Scientist: The target is an Rrf2 family transcriptional regulator from Tetragenococcus: MMLFFFGKIIYGYYLSFKGEMVMRLKRSLEEAVYVLLILAKKEGDNPVKSYRISKQLGVSDSYLKKILRKLVLGGVVNSTSSKGGGFKLAKPIENIFMIDVYYAIEGKNSCVQLRNLAGQVFSSYDESKKVEDNMFGLFNESEQSFLNKLADYPLVKLMQ

The starting binder is an antibody Fv, numbered sequentially along each chain: VH: QVQLVQSGAEVKKPGASVKVSCKASGYTFTDYVINWVRQAPGQGLEWIGVILPSDGYKWLDQKFKDRVTITVDKSTSTAYMELSSLRSEDTAVYYCARGKGYRGPFEYWGQGTLVTVSS VL: EIVLTQSPATLSLSPGERATLSCRASESVKHYFINRLNWFQQKPGQPPKLLIHAASSLASGVPSRFSGSGSGTDFTLTISSLEPEDFAVYFCQQTNGASRTFGGGTKVEIK

Predicted complex (target, then binder):
């Protein structure tokens, strides 16, 4: 339950149901995954109206439409506004990976943002540069490992 | 060093089944996927499927999904591929290949297992 | 399913010559910033050997005369100066789609 979440006002912190500080992924990431699984389970090619999805998830339709807009922009959902309009997967569920959902919701910007303060700690330029390069290398490798796991994970594996 | 050793050649009649084994050594078996690929004589390569030993999740090519069973035995570090309802078109060398993740490159290959299907 | 078309089917060259092999995908094999296109070498009676992954990254132990280039749908394997051991069949492979598919191969043979 993510009831203590204040989007960008809480800047990467929120309380779990146990009051713990946890690494913050947007609440809408989990909901976006369920949107895609709902669309995948609606076999056939008929688009699904947003209100049917929002009713099933127990969220407001306006909130769900924000999620759907991000998924459309991310290329995983198609929207039709013609008769019989609604939403459907843009590609087979087997070709949708967790990174597709992650990038659609969280964006493609790196979370590694260093202030490069080593010059305030060390007097040598070479020592300062070495420390900063090592730190960036560590965090960049860690971020790439996380993204690689998501890129390798097909969404359909969740239903196994 | 990484090594994949496959079971020996097999001769089968149409309608039978074949089970090919792939014993892995030199690495942590559960950390890497095992792919199965076949190659008919004088032909190209055809991917059959992949399994991750740690959780047993399988991902099969649609052409094979009704006739192929891919399994692992973690206690012996061995992967298995069983192909049923054999036809003459199934005559091929069958390979196992290790990859890091489902979408990664096939880094190490077994020596191959020739399966001949003849009447 | 993503189809890979390799050309030429056969490339007849002498040792020391440059080999240029083409692989064309029926749809993009690039997912964000990664081209999921690999190259393999296969000699008679042997399993394939990985040469290049991610379109341009040289696999461990592969000589620097091998290089890969291209993006999206059009890819090239280049052997800058053929050695006797390079006369073999070369396959491209994609791991981007729901299935893993291979090209039909290019045989590099001695002229």
């Amino acid at each position: 339950m993510m009831l203590f979440f204040f989007g960008k006002i809480i800047y990467g912190y929120y309380l779990s149901f146990k009051g713990e500080m946890v690494m913050r992924l947007k609440r809408s990431l989990e909901e976006a995954v369920y949107v895609l699984l709902i669309l995948a389970k609606k076999e056939g090619d008929n688009p699904v109206k947003s209100y049917r999805i929002s009713k099933q998830l127990g969220v407001s339709d306006s909130y769900l439409k924000k999620i759907l807009r991000k998924l459309v922009l991310g290329g995983v959902v198609n929207s039709t506004s013609s008769k019989g309009g609604g939403f459907k997967l843009a590609k087979p569920i087997e070709n949708i990976f967790m990174i597709d959902v992650y990038y659609a919701i969280e964006g493609k910007n790196s979370c590694v943002q260093l202030r490069n303060l080593a010059g305030q700690v060390f007097s040598s330029y070479d020592e300062s540069k070495k420390v900063e390069d090592n730190m960036f290398g560590l965090f960049n490798e860690s971020e790439q490992s996380f993204l690689n796991k998501l890129a390798d994970y097909p969404l359909v594996k969740l239903m196994q | 060093q990484v090594q994949l050793v496959q079971s020996g050649a097999e001769v089968k009649k149409p309608g039978a089944s074949v089970k090919v084994s792939c014993k892995a050594s030199g690495y942590t078996f559960t950390d890497y996927v095992i792919n199965w690929v076949r190659q008919a004589p004088g032909q190209g390569l055809e991917w059959i499927g992949v399994i991750l030993p740690s959780d047993g999740y399988k991902w099969l090519d649609q052409k094979f999904k009704d006739r192929v069973t891919i399994t692992v035995d973690k206690s012996t570090s061995t992967a298995y591929m069983e192909l049923s309802s054999l036809r003459s078109e199934d005559t091929a060398v069958y390979y196992c290949a290790r990859g890091k993740g489902y979408r990664g490159p096939f880094e190490y290959w077994g020596q191959g297992t020739l399966v001949t299907v003849s009447s | 399913e993503i189809v890979l078309t390799q050309s030429p089917a056969t490339l007849s060259l002498s040792p020391g010559e440059r080999a240029t092999l083409s692989c064309r995908a029926s749809e993009s094999v690039k997912h964000y910033f990664i081209n999921r296109l690999n190259w393999f070498q296969q000699k008679p009676g042997q399993p394939p050997k990985l040469l290049i992954h991610a379109a341009s990254s040289l696999a461990s132990g592969v000589p620097s005369r091998f290089s890969g280039s291209g993006s999206g749908t059009d890819f090239t394997l280049t052997i800058s100066s053929l050695e006797p051991e390079d006369f073999a069949v070369y396959f491209c492979q994609q791991t981007n789609g729901a299935s893993r598919t291979f090209g039909g191969g290019t045989k590099v043979e001695i002229k």

Where does it sit?

Colleague: On a patch of helices and loops formed by target residues between E94 and K108 and between Q144 and Q160. VL mainly meets the first stretch and VH the second, and both reach target F97. The structures and outcomes here all come from computation, not from an assay.

Scientist: Is VL Y32→K a predicted improvement over the starting design?

Colleague: No, it's a large step backward. In CDR-L1, Y32 rests against target I99, Y103 and K108 and hydrogen-bonds to D100. Lysine might seem a partner for D100, but it removes the ring and brings positive charge near K108. The mutant has no reliable modelled placement, so its contacts are unknown.

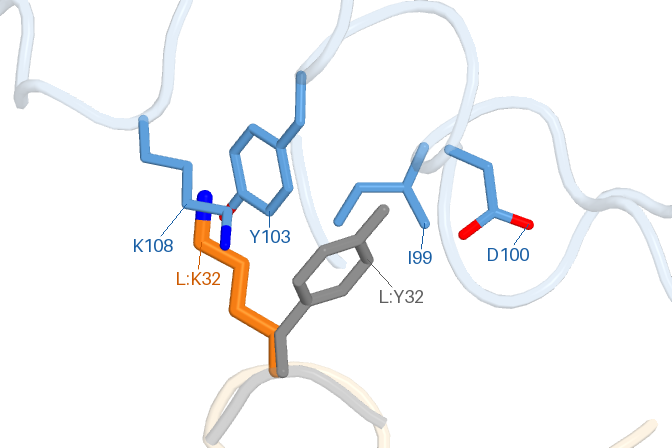
VL Y32→K is overlaid on the earlier pose by target I99, D100, Y103 and K108, with the old side chain gray, the new one orange and target residues blue. Throughout, dashed lines are the polar contacts of just the one model drawn; a bond that most other predictions lack is treated as absent in the text.

Scientist: Suppose VL Y32→R were present. Would the predicted binding be poorer?

Colleague: Yes, much poorer, again without a trustworthy pose. Arginine has a flat end and can donate hydrogen bonds, but apparently that doesn't replace tyrosine's fit against target I99 and Y103.

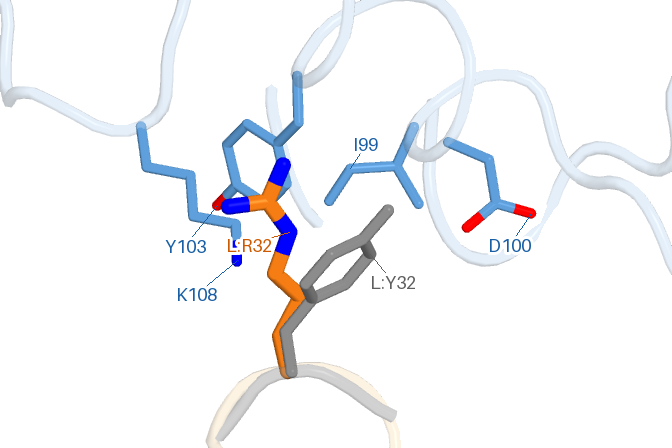
VL Y32→R is overlaid on the earlier pose near target I99, D100, Y103 and K108.

Scientist: Can you tell me whether VL Y32→V damages the interface?

Colleague: Yes, predicted binding suffers badly, and the pose is uncertain. Valine is uncharged, so repulsion can't explain all the losses here. Lysine, arginine and valine all lack the aromatic ring and its hydroxyl, which suggests the site needs one or both.

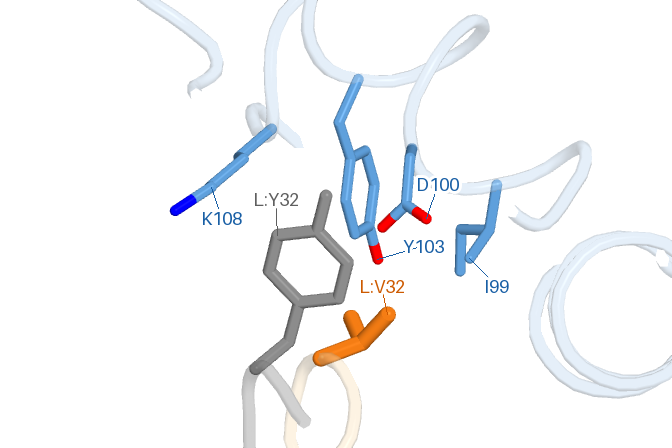
VL Y32→V is overlaid on the earlier pose beside target I99, D100, Y103 and K108.

Scientist: Is VL N96→V/A98→S expected to improve on the running best, which is still the starting design?

Colleague: No, it's predicted to be far worse. In CDR-L3, N96 only grazes target F97, while the A98 backbone hydrogen-bonds to target N95. Serine could keep that bond in principle, but the mutant can't be placed with confidence, and neither substitution can be singled out.

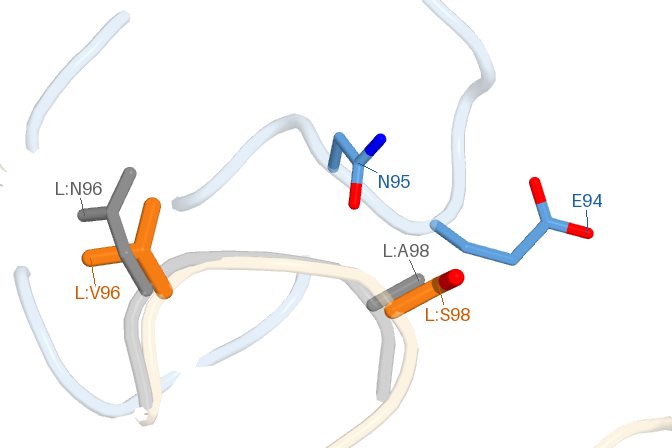
VL N96→V/A98→S is overlaid on the earlier pose near target E94 and N95.

Scientist: Suppose it were VL N96→F/A98→S. Would that be a poorer binder?

Colleague: Yes, far poorer in the prediction, with no dependable pose. Both double mutants replace a polar asparagine with a hydrophobic residue and both add serine. Either change might disturb the loop, but the original contacts don't settle it.

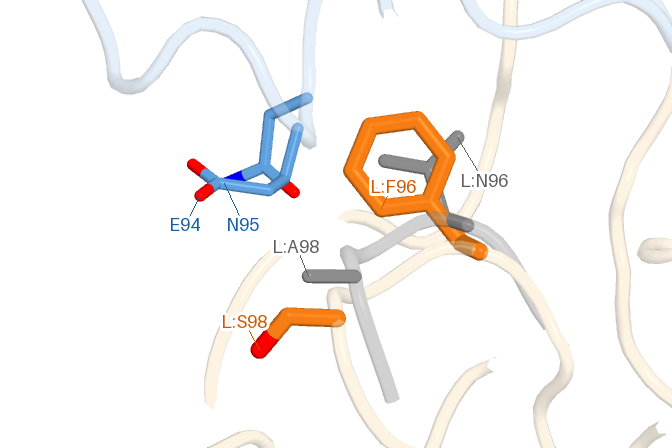
VL N96→F/A98→S is shown with target E94 and N95.

Scientist: Does VH Y57→M damage the interface?

Colleague: Yes, modelled binding suffers greatly. Y57, in CDR-H2, lies against target K157 and Q160. Flexible methionine probably can't provide the broad, rigid face of a ring, though the mutant's pose is too doubtful to show what is lost.

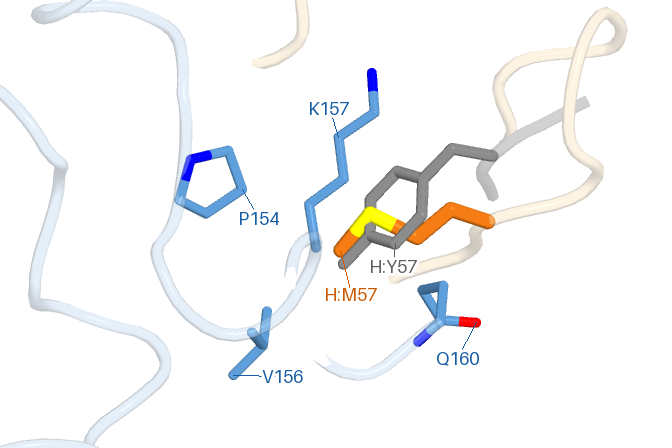
VH Y57→M is shown with target P154, V156, K157 and Q160.

Scientist: Is VL G97→I a predicted improvement over the running best?

Colleague: Yes, a large one. This CDR-L3 glycine hardly reaches target N95, whereas isoleucine settles against it. A side chain may fill empty space there, and replacing glycine may also steady the loop. This mutant becomes the running best.

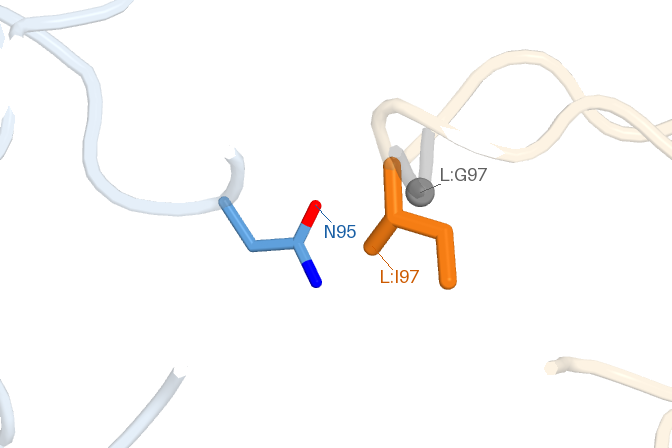
VL G97→I is shown beside target N95.

Scientist: Suppose VH Y57→W/VL F33→W were added. Would it become a poorer binder?

Colleague: No, it's predicted to be a better one. In the running best, VH Y57 touches target P154, V156, K157 and Q160. Tryptophan keeps those contacts and adds a hydrogen bond to Q160. VL F33, in CDR-L1, has no consistent contact, but W33 reaches target I99, Y103 and L147, a hydrophobic surface suited to a large ring. VH R103 also gains packing against target D152. Neither substitution appears alone, so the credit can't be divided. Both are carried forward with VL I97.

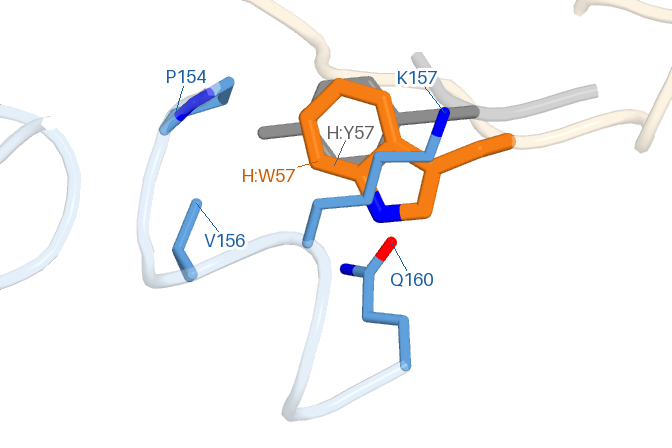
VH Y57→W is shown with target P154, V156, K157 and Q160.

Scientist: Would VH L52→F harm the interface?

Colleague: No, predicted binding holds about level. L52, in CDR-H2, just brushes target K157, and phenylalanine presses against it. But VH Y102 loses its hydrogen bond and packing with K157 while picking up target F97, and VH W57 loses target P154. The gains and losses seem to cancel, and L52 stays.

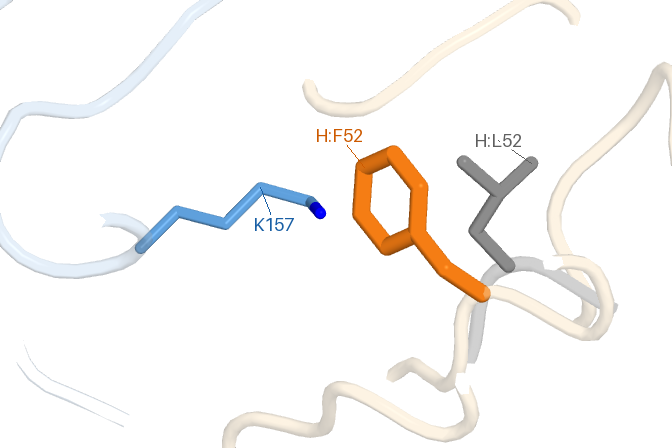
VH L52→F is shown next to target K157.

Scientist: Is VH L52→Q/W57→I expected to beat the running best?

Colleague: No, it's predicted to fall far behind. Glutamine, like leucine, only skims target K157. Isoleucine at 57 still meets target K157 and Q160, but loses P154, V156 and the hydrogen bond to Q160. That fits the methionine result in suggesting a need for a ring, although the glutamine may contribute too.

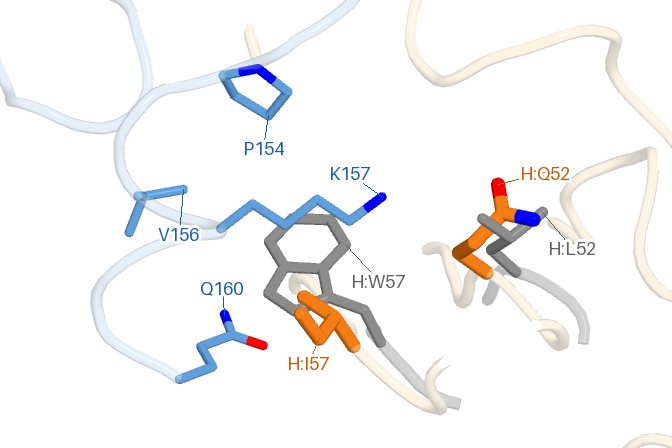
VH L52→Q/W57→I is shown with target P154, V156, K157 and Q160.

Scientist: Suppose VH Y102→F were present. Would binding be poorer?

Colleague: No, it's predicted to be about as good. In CDR-H3, Y102 lies against target D152, P154 and K157, hydrogen-bonds to K157, and has a backbone hydrogen bond to D152. Phenylalanine keeps that backbone bond and P154, gives up the rest and gains target F97, while VH L52 closes on K157. The hydroxyl looks dispensable, but the running best keeps tyrosine.

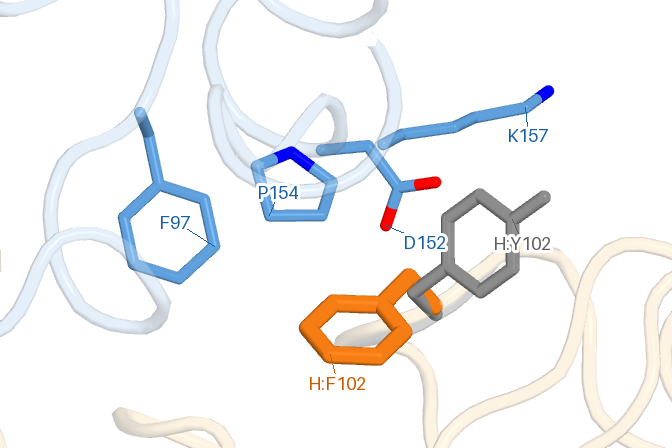
VH Y102→F is shown among target F97, D152, P154 and K157.

Scientist: Can you tell me whether VL I97→E damages the interface?

Colleague: No, binding is expected to hold. Glutamate sits against target N95 much as isoleucine does. So the gain over glycine probably comes from having a side chain there, without requiring a hydrophobic one. I97 stays.

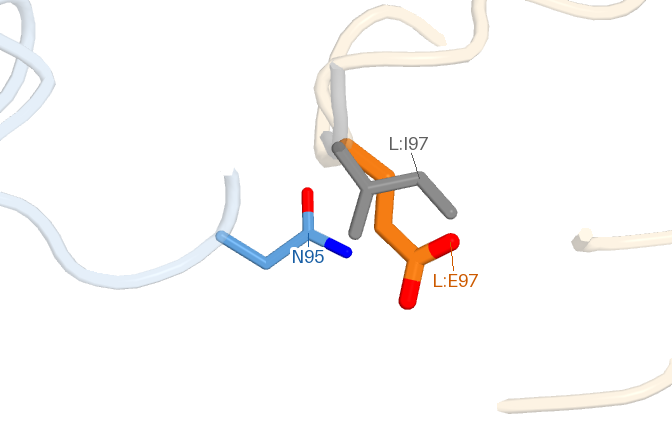
VL I97→E is shown beside target N95.

Scientist: Is VH Y102→R a predicted improvement?

Colleague: No, it's a major setback. Arginine keeps the backbone bond and the packing against target D152, P154 and K157, and even forms a salt bridge with D152. But the hydrogen bond to K157 gives way to a close approach of like charges, and VH W57 loses target V156. Since phenylalanine manages without that hydrogen bond, the likelier causes are repulsion and the missing ring.

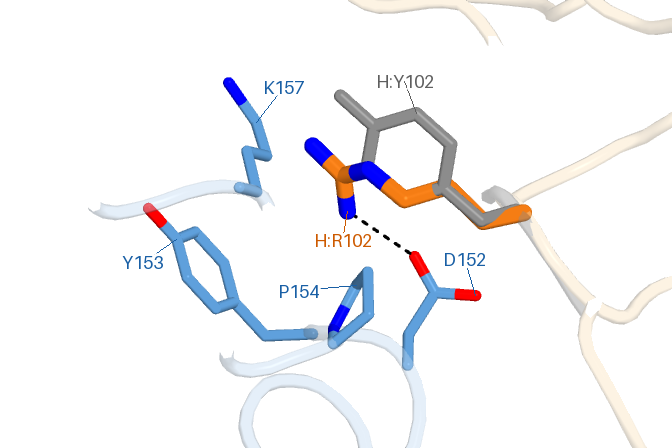
VH Y102→R is shown with target D152, Y153, P154 and K157.

Scientist: Suppose VH D55→R/VL Y32→R were present. Would it be a poorer binder?

Colleague: Yes, far poorer by prediction, with no reliable pose. D55, in CDR-H2, forms a salt bridge with target K157, and arginine would oppose that charge. VL Y32→R again removes the ring beside target I99 and Y103 and the hydroxyl's bond to D100. That substitution alone is very damaging in the starting design, so the cost of changing D55 remains unknown.

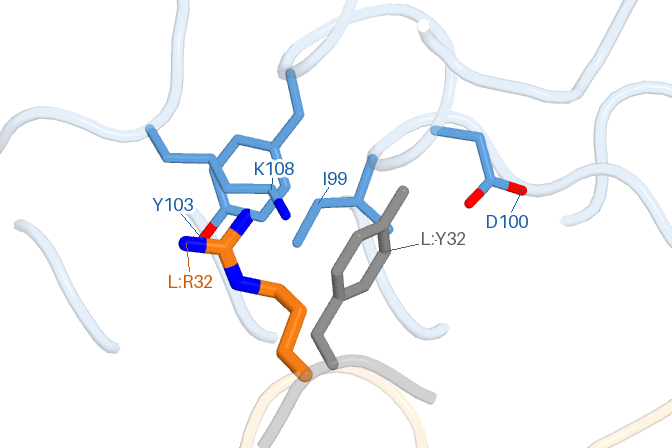
VL Y32→R is overlaid on the earlier pose by target I99, D100, Y103 and K108.

Scientist: Which design is best overall?

Colleague: The one with VH Y57→W and VL F33→W/G97→I. It has a confidently modelled interface and is predicted to bind far better than the start. Its sequence is: VH: QVQLVQSGAEVKKPGASVKVSCKASGYTFTDYVINWVRQAPGQGLEWIGVILPSDGWKWLDQKFKDRVTITVDKSTSTAYMELSSLRSEDTAVYYCARGKGYRGPFEYWGQGTLVTVSS VL: EIVLTQSPATLSLSPGERATLSCRASESVKHYWINRLNWFQQKPGQPPKLLIHAASSLASGVPSRFSGSGSGTDFTLTISSLEPEDFAVYFCQQTNIASRTFGGGTKVEIK

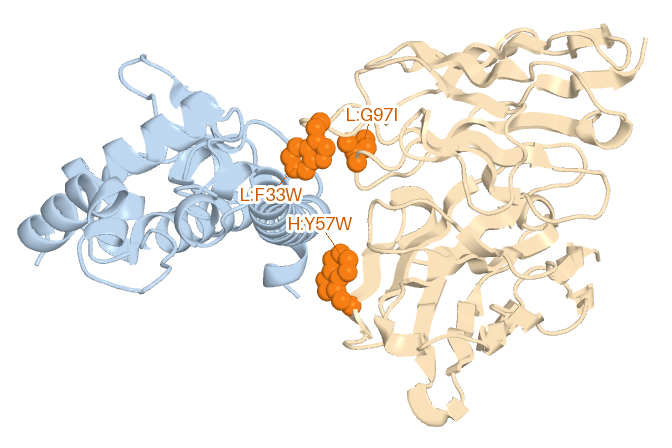
The whole final complex is shown with the target pale blue, the binder pale orange and the side chains that differ from the start as orange spheres.

Scientist: What does this target want from a binder?

Colleague: The predictions favor aromatic rings on both sides of the site: tyrosine at VL 32 by target I99, D100 and Y103, tyrosine or phenylalanine at VH 102 by target P154, and tryptophans at VH 57 and VL 33, supported as a pair. At VL 97 they favor a side chain against target N95, either isoleucine or glutamate.

The best model also keeps VH D55 paired with target K157, VH R103 against target A151 and D152, VL H31 bonded to target D100 and the VL A98 backbone bonded to target N95, though none is tested alone. The predictions argue against removing the rings at VL 32, VH 57 or VH 102, placing positive charge beside target K157, and combining a hydrophobic VL 96 with serine at VL 98.